Q: The target is a transcription regulator AsnC/Lrp ligand binding domain-containing protein from the Streptomyces violaceusniger group.

Target sequence: MIHAVVLISVRDESAIGAVARRVETSVHVNYVQAVRGSYNVMALVNVASHAELAFLTGIECERTEGVKDIVTHIVSCSLEGCACEPELGWLFRD

Starting antibody Fv: VH: EVQLVESGGGLVQPGGSLRLSCAASGYTSKIYEINWVRQAPGKGLEWVGDINIFFGFTNYNQNFKDRFTISRDKSKNTAYLQMNSLRAEDTAVYYCARELRGKYDRDLTFYWGQGTLVTVSS VL: DIQMTQSPSSLSASVGDRVTITCRASESVSDDLFVDLNWFQQKPGKAPKLLIYSASNLQSGVPSRFSGSGSGTDFTLTISSLQPEDFATYYCHQDWGLDWAFGQGTKVEIK

Computed backbone of the complex, before any changes:
Amino acid sequence: MIHAVVLISVRDESAIGAVARRVETSVHVNYVQAVRGSYNVMALVNVASHAELAFLTGIECERTEGVKDIVTHIVSCSLEGCACEPELGWLFRD
Amino acid sequence: EVQLVESGGGLVQPGGSLRLSCAASGYTSKIYEINWVRQAPGKGLEWVGDINIFFGFTNYNQNFKDRFTISRDKSKNTAYLQMNSLRAEDTAVYYCARELRGKYDRDLTFYWGQGTLVTVSS
Amino acid sequence: DIQMTQSPSSLSASVGDRVTITCRASESVSDDLFVDLNWFQQKPGKAPKLLIYSASNLQSGVPSRFSGSGSGTDFTLTISSLQPEDFATYYCHQDWGLDWAFGQGTKVEIK
Repeated sequence: MIHAVVLISVRDESAIGAVARRVETSVHVNYVQAVRGSYNVMALVNVASHAELAFLTGIECERTEGVKDIVTHIVSCSLEGCACEPELGWLFRD
Repeated sequence: EVQLVESGGGLVQPGGSLRLSCAASGYTSKIYEINWVRQAPGKGLEWVGDINIFFGFTNYNQNFKDRFTISRDKSKNTAYLQMNSLRAEDTAVYYCARELRGKYDRDLTFYWGQGTLVTVSS
Repeated sequence: DIQMTQSPSSLSASVGDRVTITCRASESVSDDLFVDLNWFQQKPGKAPKLLIYSASNLQSGVPSRFSGSGSGTDFTLTISSLQPEDFATYYCHQDWGLDWAFGQGTKVEIK
């Protein structure tokens, strides 16, 4: 099982709601948060392979109307099941 | 069973400061948001802002951004509302609330605390 | 920021009346798949209670006399036959995107 944080930017702030809700429909997505900043939607995903991750990010997310750009960070453990905070510390630096 | 308990309300003078707490308990994920909502006597509900307990991301109603700060202690599952430069119009019951949404809008549940009263008066 | 406007601000009605409350959002809170518009009931001294979610879905335990409709920016809450326990204040609420927003409330009073 591969755990990743997918960061999505939108072309227009008016698209944040629609993008967040559409990304939330994927069976691979466990959590979605709308955020303010360089990225606008954060998704926590679990996939069985790198091929599934590429499908999720390239087809399901990138092809969603309003998406400008996607960045993916693979993490070593499930955010629900362990203390992954140190691995994600760079997300909270401002 | 999710429960939210606000505390820290009371009487404070204009220009003063007060910190409210919202303690969350019950069966739930480690990753969730807590919202602060206030209601002045005889007035409507007003969203103040929110925080993600796990990540710490915040969003604010612009009317409060310069005087109110939302923070959390992840280990205690507690959100805080720090209110500064308080005015009489900040007198309200302050609620914390959590939205829990099922997949594909099949279920939506809101959990509310019982509220804590803040009175700003000379 | 999405702003929510309810109409009317208050109304007086009798038991058995049909009551209609409208809510208008400054921007769309829906698309072709989702609608993030909810209705709350609040009685004095109590926290709000969810009645309707996603514009039209009746929350468990809420009487079938409550119904909701609408999409995009225009939404309606209807009480088909007002009961004594329905005298309360009603709020529309949106949770589309980054922020929450509430309408100003509609107070339903006994005529």

A: Every effect described here comes from computed structures, and none has been confirmed by experiment.

Q: Numbering the heavy chain (HC) and light chain (LC) each sequentially, what does HC E33D + LC D36I do?

A: It is predicted to be very harmful, leaving no reliable pose. In the parent, HC Glu33 hydrogen-bonds to target Gln33, and LC Asp36 forms a salt bridge with target Arg21. Aspartate may be too short for the first job, and isoleucine lacks the charge for the second.

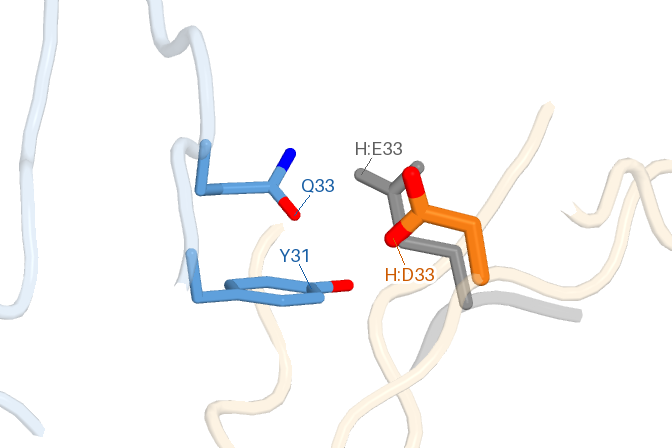
HC E33D beside target Tyr31 and Gln33, with the old side chain gray, the new one orange and target residues blue. Here and below, any dashes link polar atoms that lie close in one sampled model; only those that persist from model to model count as bonds in the text.

Q: What about HC F57W + LC F34M?

A: This pair is also predicted to be very harmful, with no dependable placement. HC Phe57, in CDR-H2, normally rests against target Gln33, Val35, Met42 and Phe92, while LC Phe34, in CDR-L1, covers target Arg21, Arg22 and Thr25. Tryptophan could be too bulky, or methionine a poor substitute for a flat ring.

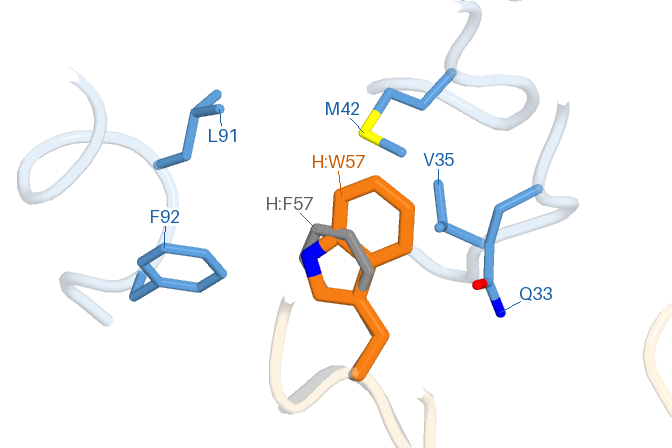
HC F57W overlaid on the parent's pose near target Gln33, Val35, Met42 and Phe92.

Q: And HC G102P + Y104D, both in CDR-H3?

A: The mutant is predicted to be helpful and becomes the parent. HC Tyr104 gives up its packing and hydrogen bond with target Thr25, and neither new residue steadily touches the target. However, HC Arg101 gains a salt bridge to target Glu24, and LC Asp95 replaces HC Asp105 as a partner for target Arg21. Proline may stiffen the loop in a useful shape, though its share is not isolated.

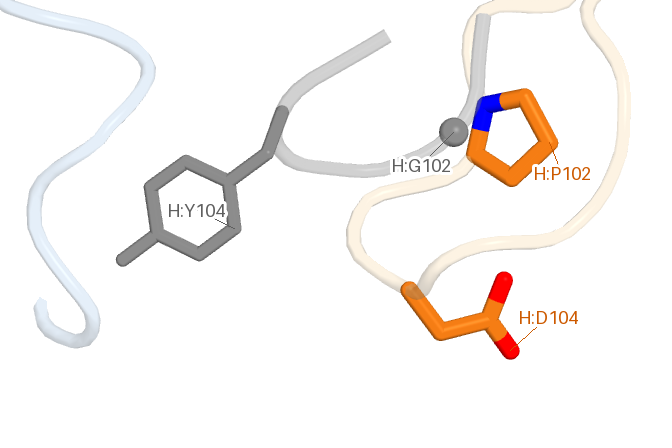
HC G102P + Y104D, with the old binder overlaid on the new pose and no target residue close enough to draw.

Q: How does LC E27S + D36W fare?

A: It is predicted to be harmful. LC position 27 has no steady contact either way. LC Trp36 still leans on target Arg21 but cannot form the salt bridge, and HC Arg101 and LC Phe34 lose their packing on that arginine. Lost charge and added bulk are plausible causes.

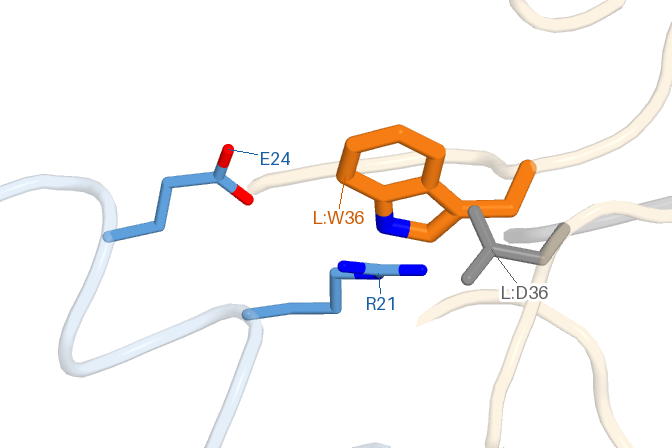
LC D36W beside target Arg21 and Glu24.

Q: What happens with HC N52K + LC L98F?

A: The prediction is that it is harmful. HC Asn52 hydrogen-bonds to target Tyr31 and Gln33; lysine keeps only the Gln33 bond, and HC Glu33 loses hold of that residue. In CDR-L3, LC Phe98 trades leucine's contacts with target Ile16, Val35 and Arg36 for Ala20, Val32 and Gln33. Both sites may prefer the smaller original.

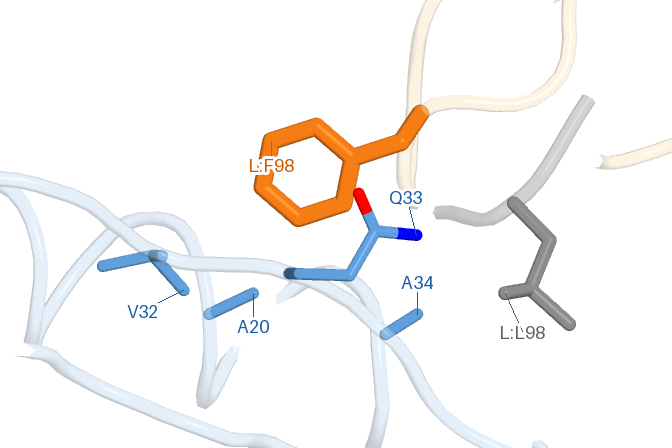
LC L98F near target Ala20, Val32, Gln33 and Ala34, with the old binder overlaid on the new pose.

Q: And HC I31S + F55N?

A: Predicted to be very harmful, this mutant has no trustworthy pose. HC Ile31 had packed against target Tyr31, Leu44 and Leu79, and HC Phe55 against target Met42, Leu44, Leu88 and Phe92. Smaller polar side chains probably cover this greasy surface poorly.

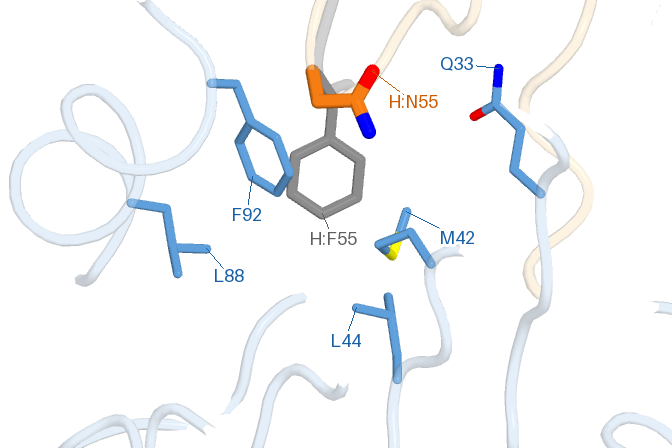
HC F55N overlaid on the parent's pose near target Met42, Leu44, Leu88 and Phe92.

Q: What does HC D104G do?

A: It is predicted to be harmless, changing little, and the parent stays. Neither residue makes a steady target contact, which suggests that the earlier gain does not depend on this aspartate's charge.

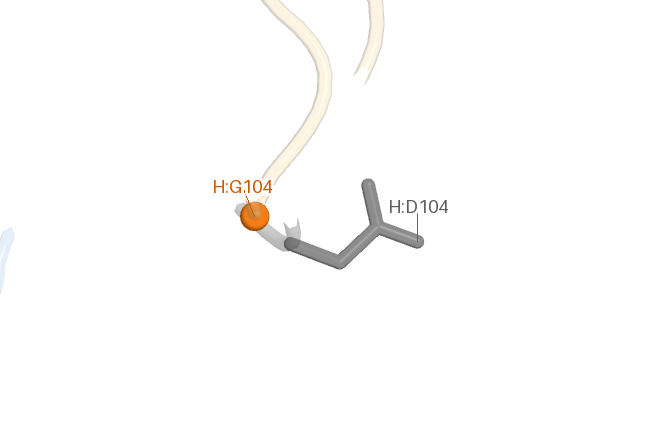
HC D104G, with no target residue close enough to draw.

Q: How about LC W96H + L98E?

A: These CDR-L3 swaps are predicted to be very harmful, and no reliable pose emerges. LC Trp96 had lain over target Gly17 and Ala18, and LC Leu98 against target Ile16, Ala34, Val35 and Arg36. Histidine offers less surface, and glutamate would bring charge into a mostly nonpolar spot.

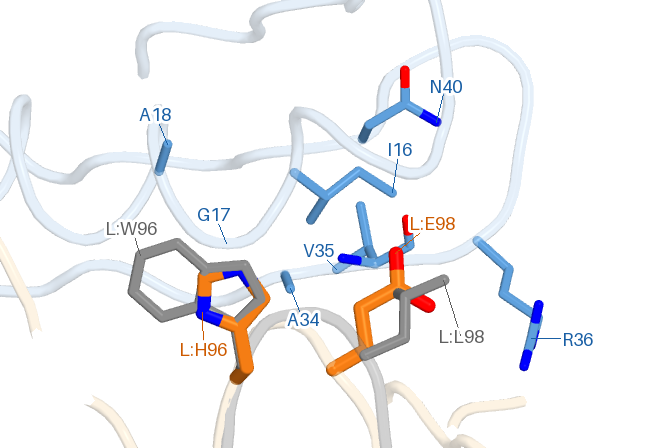
LC W96H + L98E overlaid on the parent's pose near target Ile16, Gly17, Ala18, Ala34, Val35 and Arg36.

Q: What comes of LC D36K + D99I?

A: The combination is predicted to be harmful. LC Lys36 puts a positive charge beside target Arg21, where aspartate had formed a salt bridge. LC Ile99 drops the bridge to target Arg36, and LC Asp95 loses its own to Arg21. These arginines appear to favor acidic partners.

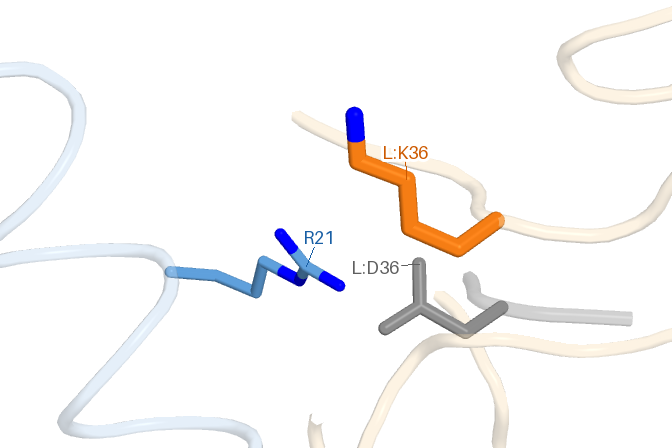
LC D36K beside target Arg21.

Q: And HC F55S + LC L33R?

A: It is predicted to be harmful. HC Ser55 gains a hydrogen bond to target Gln33 and still touches Phe92, but abandons Met42, Leu44 and Leu88. LC Leu33 only grazed target Arg22; arginine packs against it but brings like charges together. Either swap could be responsible.

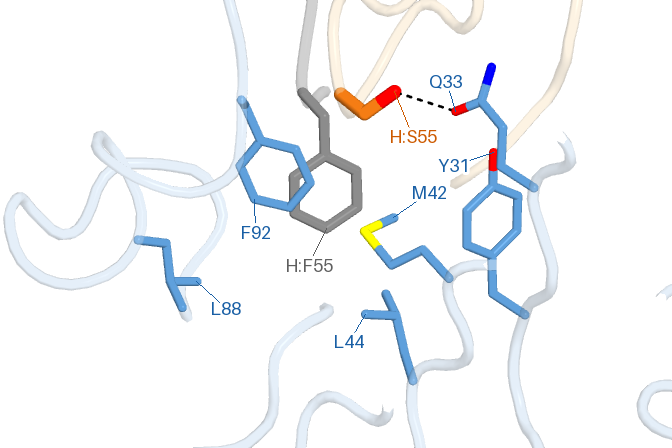
HC F55S near target Gln33, Met42, Leu44, Leu88 and Phe92.

Q: What about HC F55S alone?

A: By itself it is still predicted to be harmful. The same hydrophobic contacts disappear, and HC Glu33 lets go of target Gln33. A new backbone hydrogen bond to target Arg93 does not appear to make up for the missing ring.

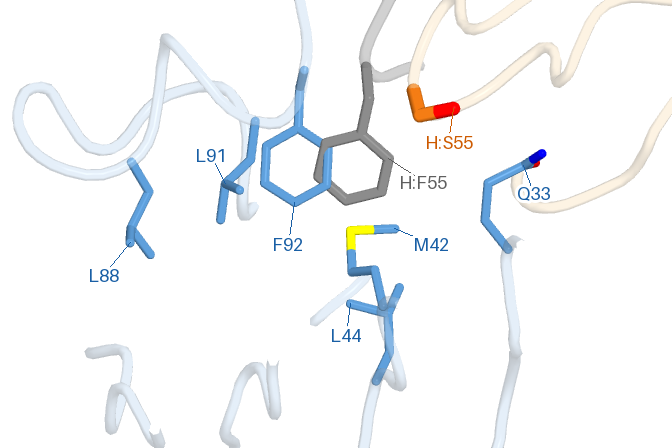
HC F55S among target Met42, Leu44, Leu88, Leu91 and Phe92.

Q: What does LC D95Y do?

A: This swap is predicted to be harmful. LC Asp95, in CDR-L3, holds target Arg21 through a salt bridge and a backbone hydrogen bond, whereas tyrosine makes no steady contact. The cost could come from the missing charge or from accommodating a large ring.

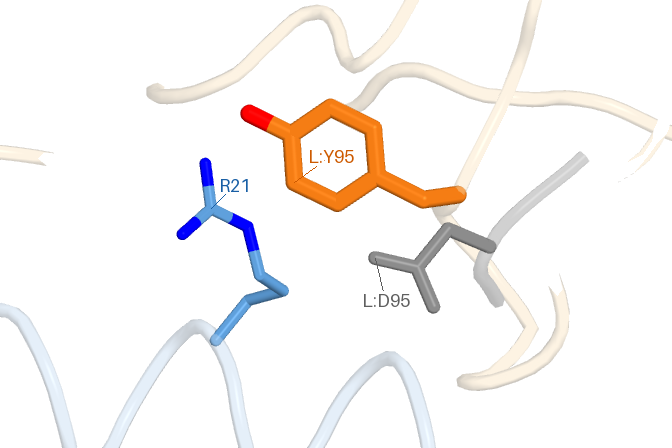
LC D95Y near target Arg21.

Q: And HC F57Y + LC D95Y?

A: Together they are predicted to be harmful too. LC Tyr95 again makes no steady contact. HC Tyr57 keeps target Val35 and hydrogen-bonds to the Arg36 backbone, but leaves Gln33, Met42 and Phe92. Since LC D95Y is harmful alone, the hydroxyl's own effect is uncertain.

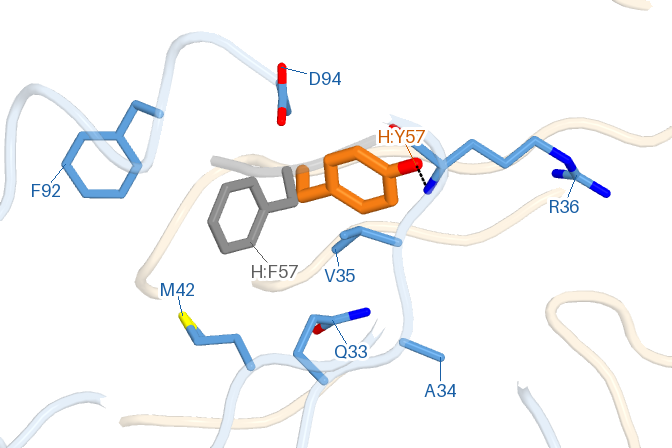
HC F57Y near target Gln33, Val35, Arg36, Met42 and Phe92.

Q: How does LC S30G, in CDR-L1, fare?

A: It is predicted to be helpful and is carried forward. The contacts do not explain why: neither residue steadily touches the target, and LC Asp95 even loses its bonds to target Arg21, so those seem dispensable here. Glycine may let the loop settle more comfortably.

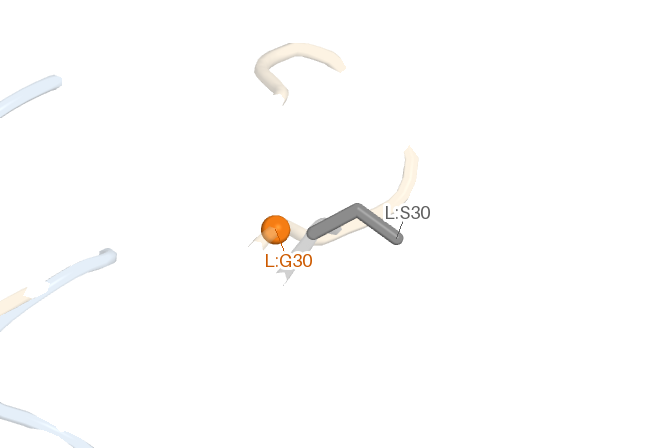
LC S30G, with no target residue close enough to draw.

Q: What about HC R101S + LC F34L?

A: The pair is predicted to be harmful. HC Ser101 loses arginine's salt bridge to target Glu24 and its packing on Arg21. Relief from that neighboring positive charge, and the return of the LC Asp95 bonds, apparently fail to compensate. LC Leu34 touches the same residues as phenylalanine, so suspicion leans toward the lost arginine.

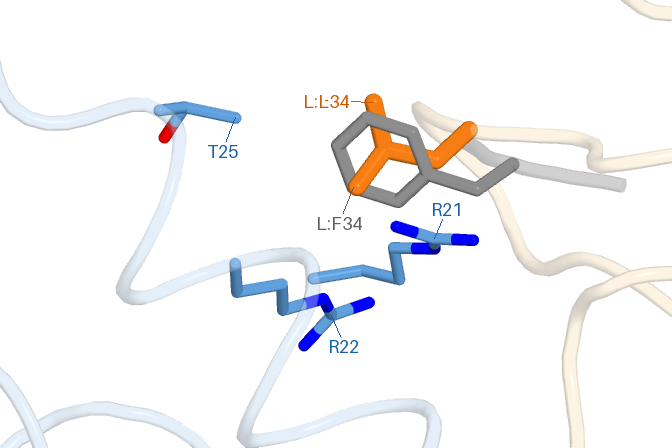
LC F34L beside target Arg21, Arg22 and Thr25.

Q: And LC F34L + L98S?

A: This one is predicted to be very harmful. LC Leu34 again keeps its partners, but LC Ser98 merely brushes target Ala34, leaving Ile16, Val35 and Arg36. That lost packing is the likelier cause, although neither swap is examined alone.

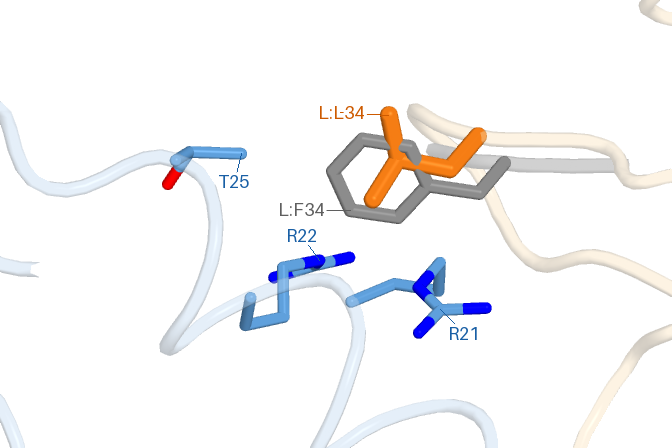
LC F34L against target Arg21, Arg22 and Thr25.

Q: What does HC E33K + LC L33D do?

A: It is predicted to be helpful and becomes the parent. LC Asp33 turns simple packing on target Arg22 into a salt bridge. HC Lys33 still rests on target Gln33 but without glutamate's hydrogen bond, so that bond is not essential here. The new charge pair is a plausible source of the gain, but the credit cannot be divided.

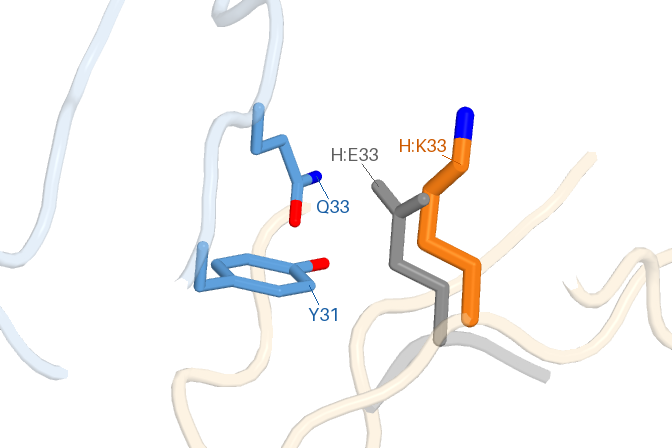
HC E33K beside target Tyr31 and Gln33.

Q: Which design is best overall?

A: The one carrying HC E33K + G102P + Y104D and LC S30G + L33D. It is predicted to be far better than the start, with a confidently modelled interface.

Final sequence: VH: EVQLVESGGGLVQPGGSLRLSCAASGYTSKIYKINWVRQAPGKGLEWVGDINIFFGFTNYNQNFKDRFTISRDKSKNTAYLQMNSLRAEDTAVYYCARELRPKDDRDLTFYWGQGTLVTVSS VL: DIQMTQSPSSLSASVGDRVTITCRASESVGDDDFVDLNWFQQKPGKAPKLLIYSASNLQSGVPSRFSGSGSGTDFTLTISSLQPEDFATYYCHQDWGLDWAFGQGTKVEIK

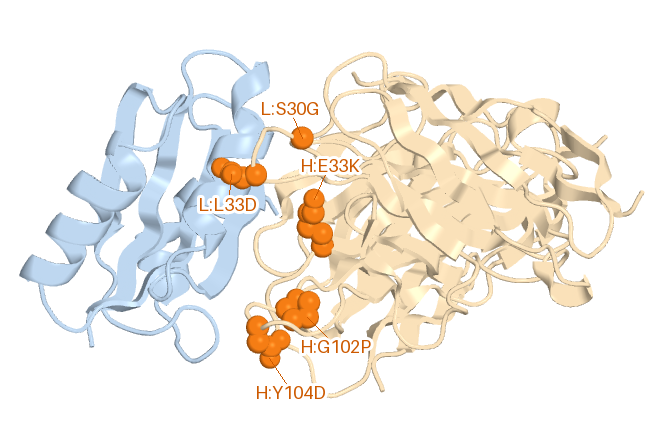
The whole final complex, with the target pale blue, the binder pale orange and side chains that differ from the start as orange spheres.

Q: What does this target want from a binder?

A: The predictions favor hydrophobic cover over its strands and neighboring loops. HC Phe55, the best-supported case, joins HC Phe54 and Phe57 on the patch around target Met42, Leu44, Leu79, Leu91 and Phe92. HC Ile31 and a compact, hydrogen-bonding HC Asn52 serve target Tyr31 and Gln33. LC Leu98 fits against target Ile16, Ala34 and Val35, while the rings of LC Trp96 and Phe34 lie along the adjacent helix.

They also favor matched charges: LC Asp36 for target Arg21, LC Asp31 and Asp33 for Arg22, LC Asp99 for Arg36, and HC Arg101 for Glu24. Loop positions without direct contacts can matter too, as LC Gly30 shows.

They disfavor small or polar replacements at HC 55 and LC 98, tyrosine at LC 95, and neutral or positive residues in place of LC Asp36. Much of this rests on paired swaps, so the broad pattern is firmer than most single assignments.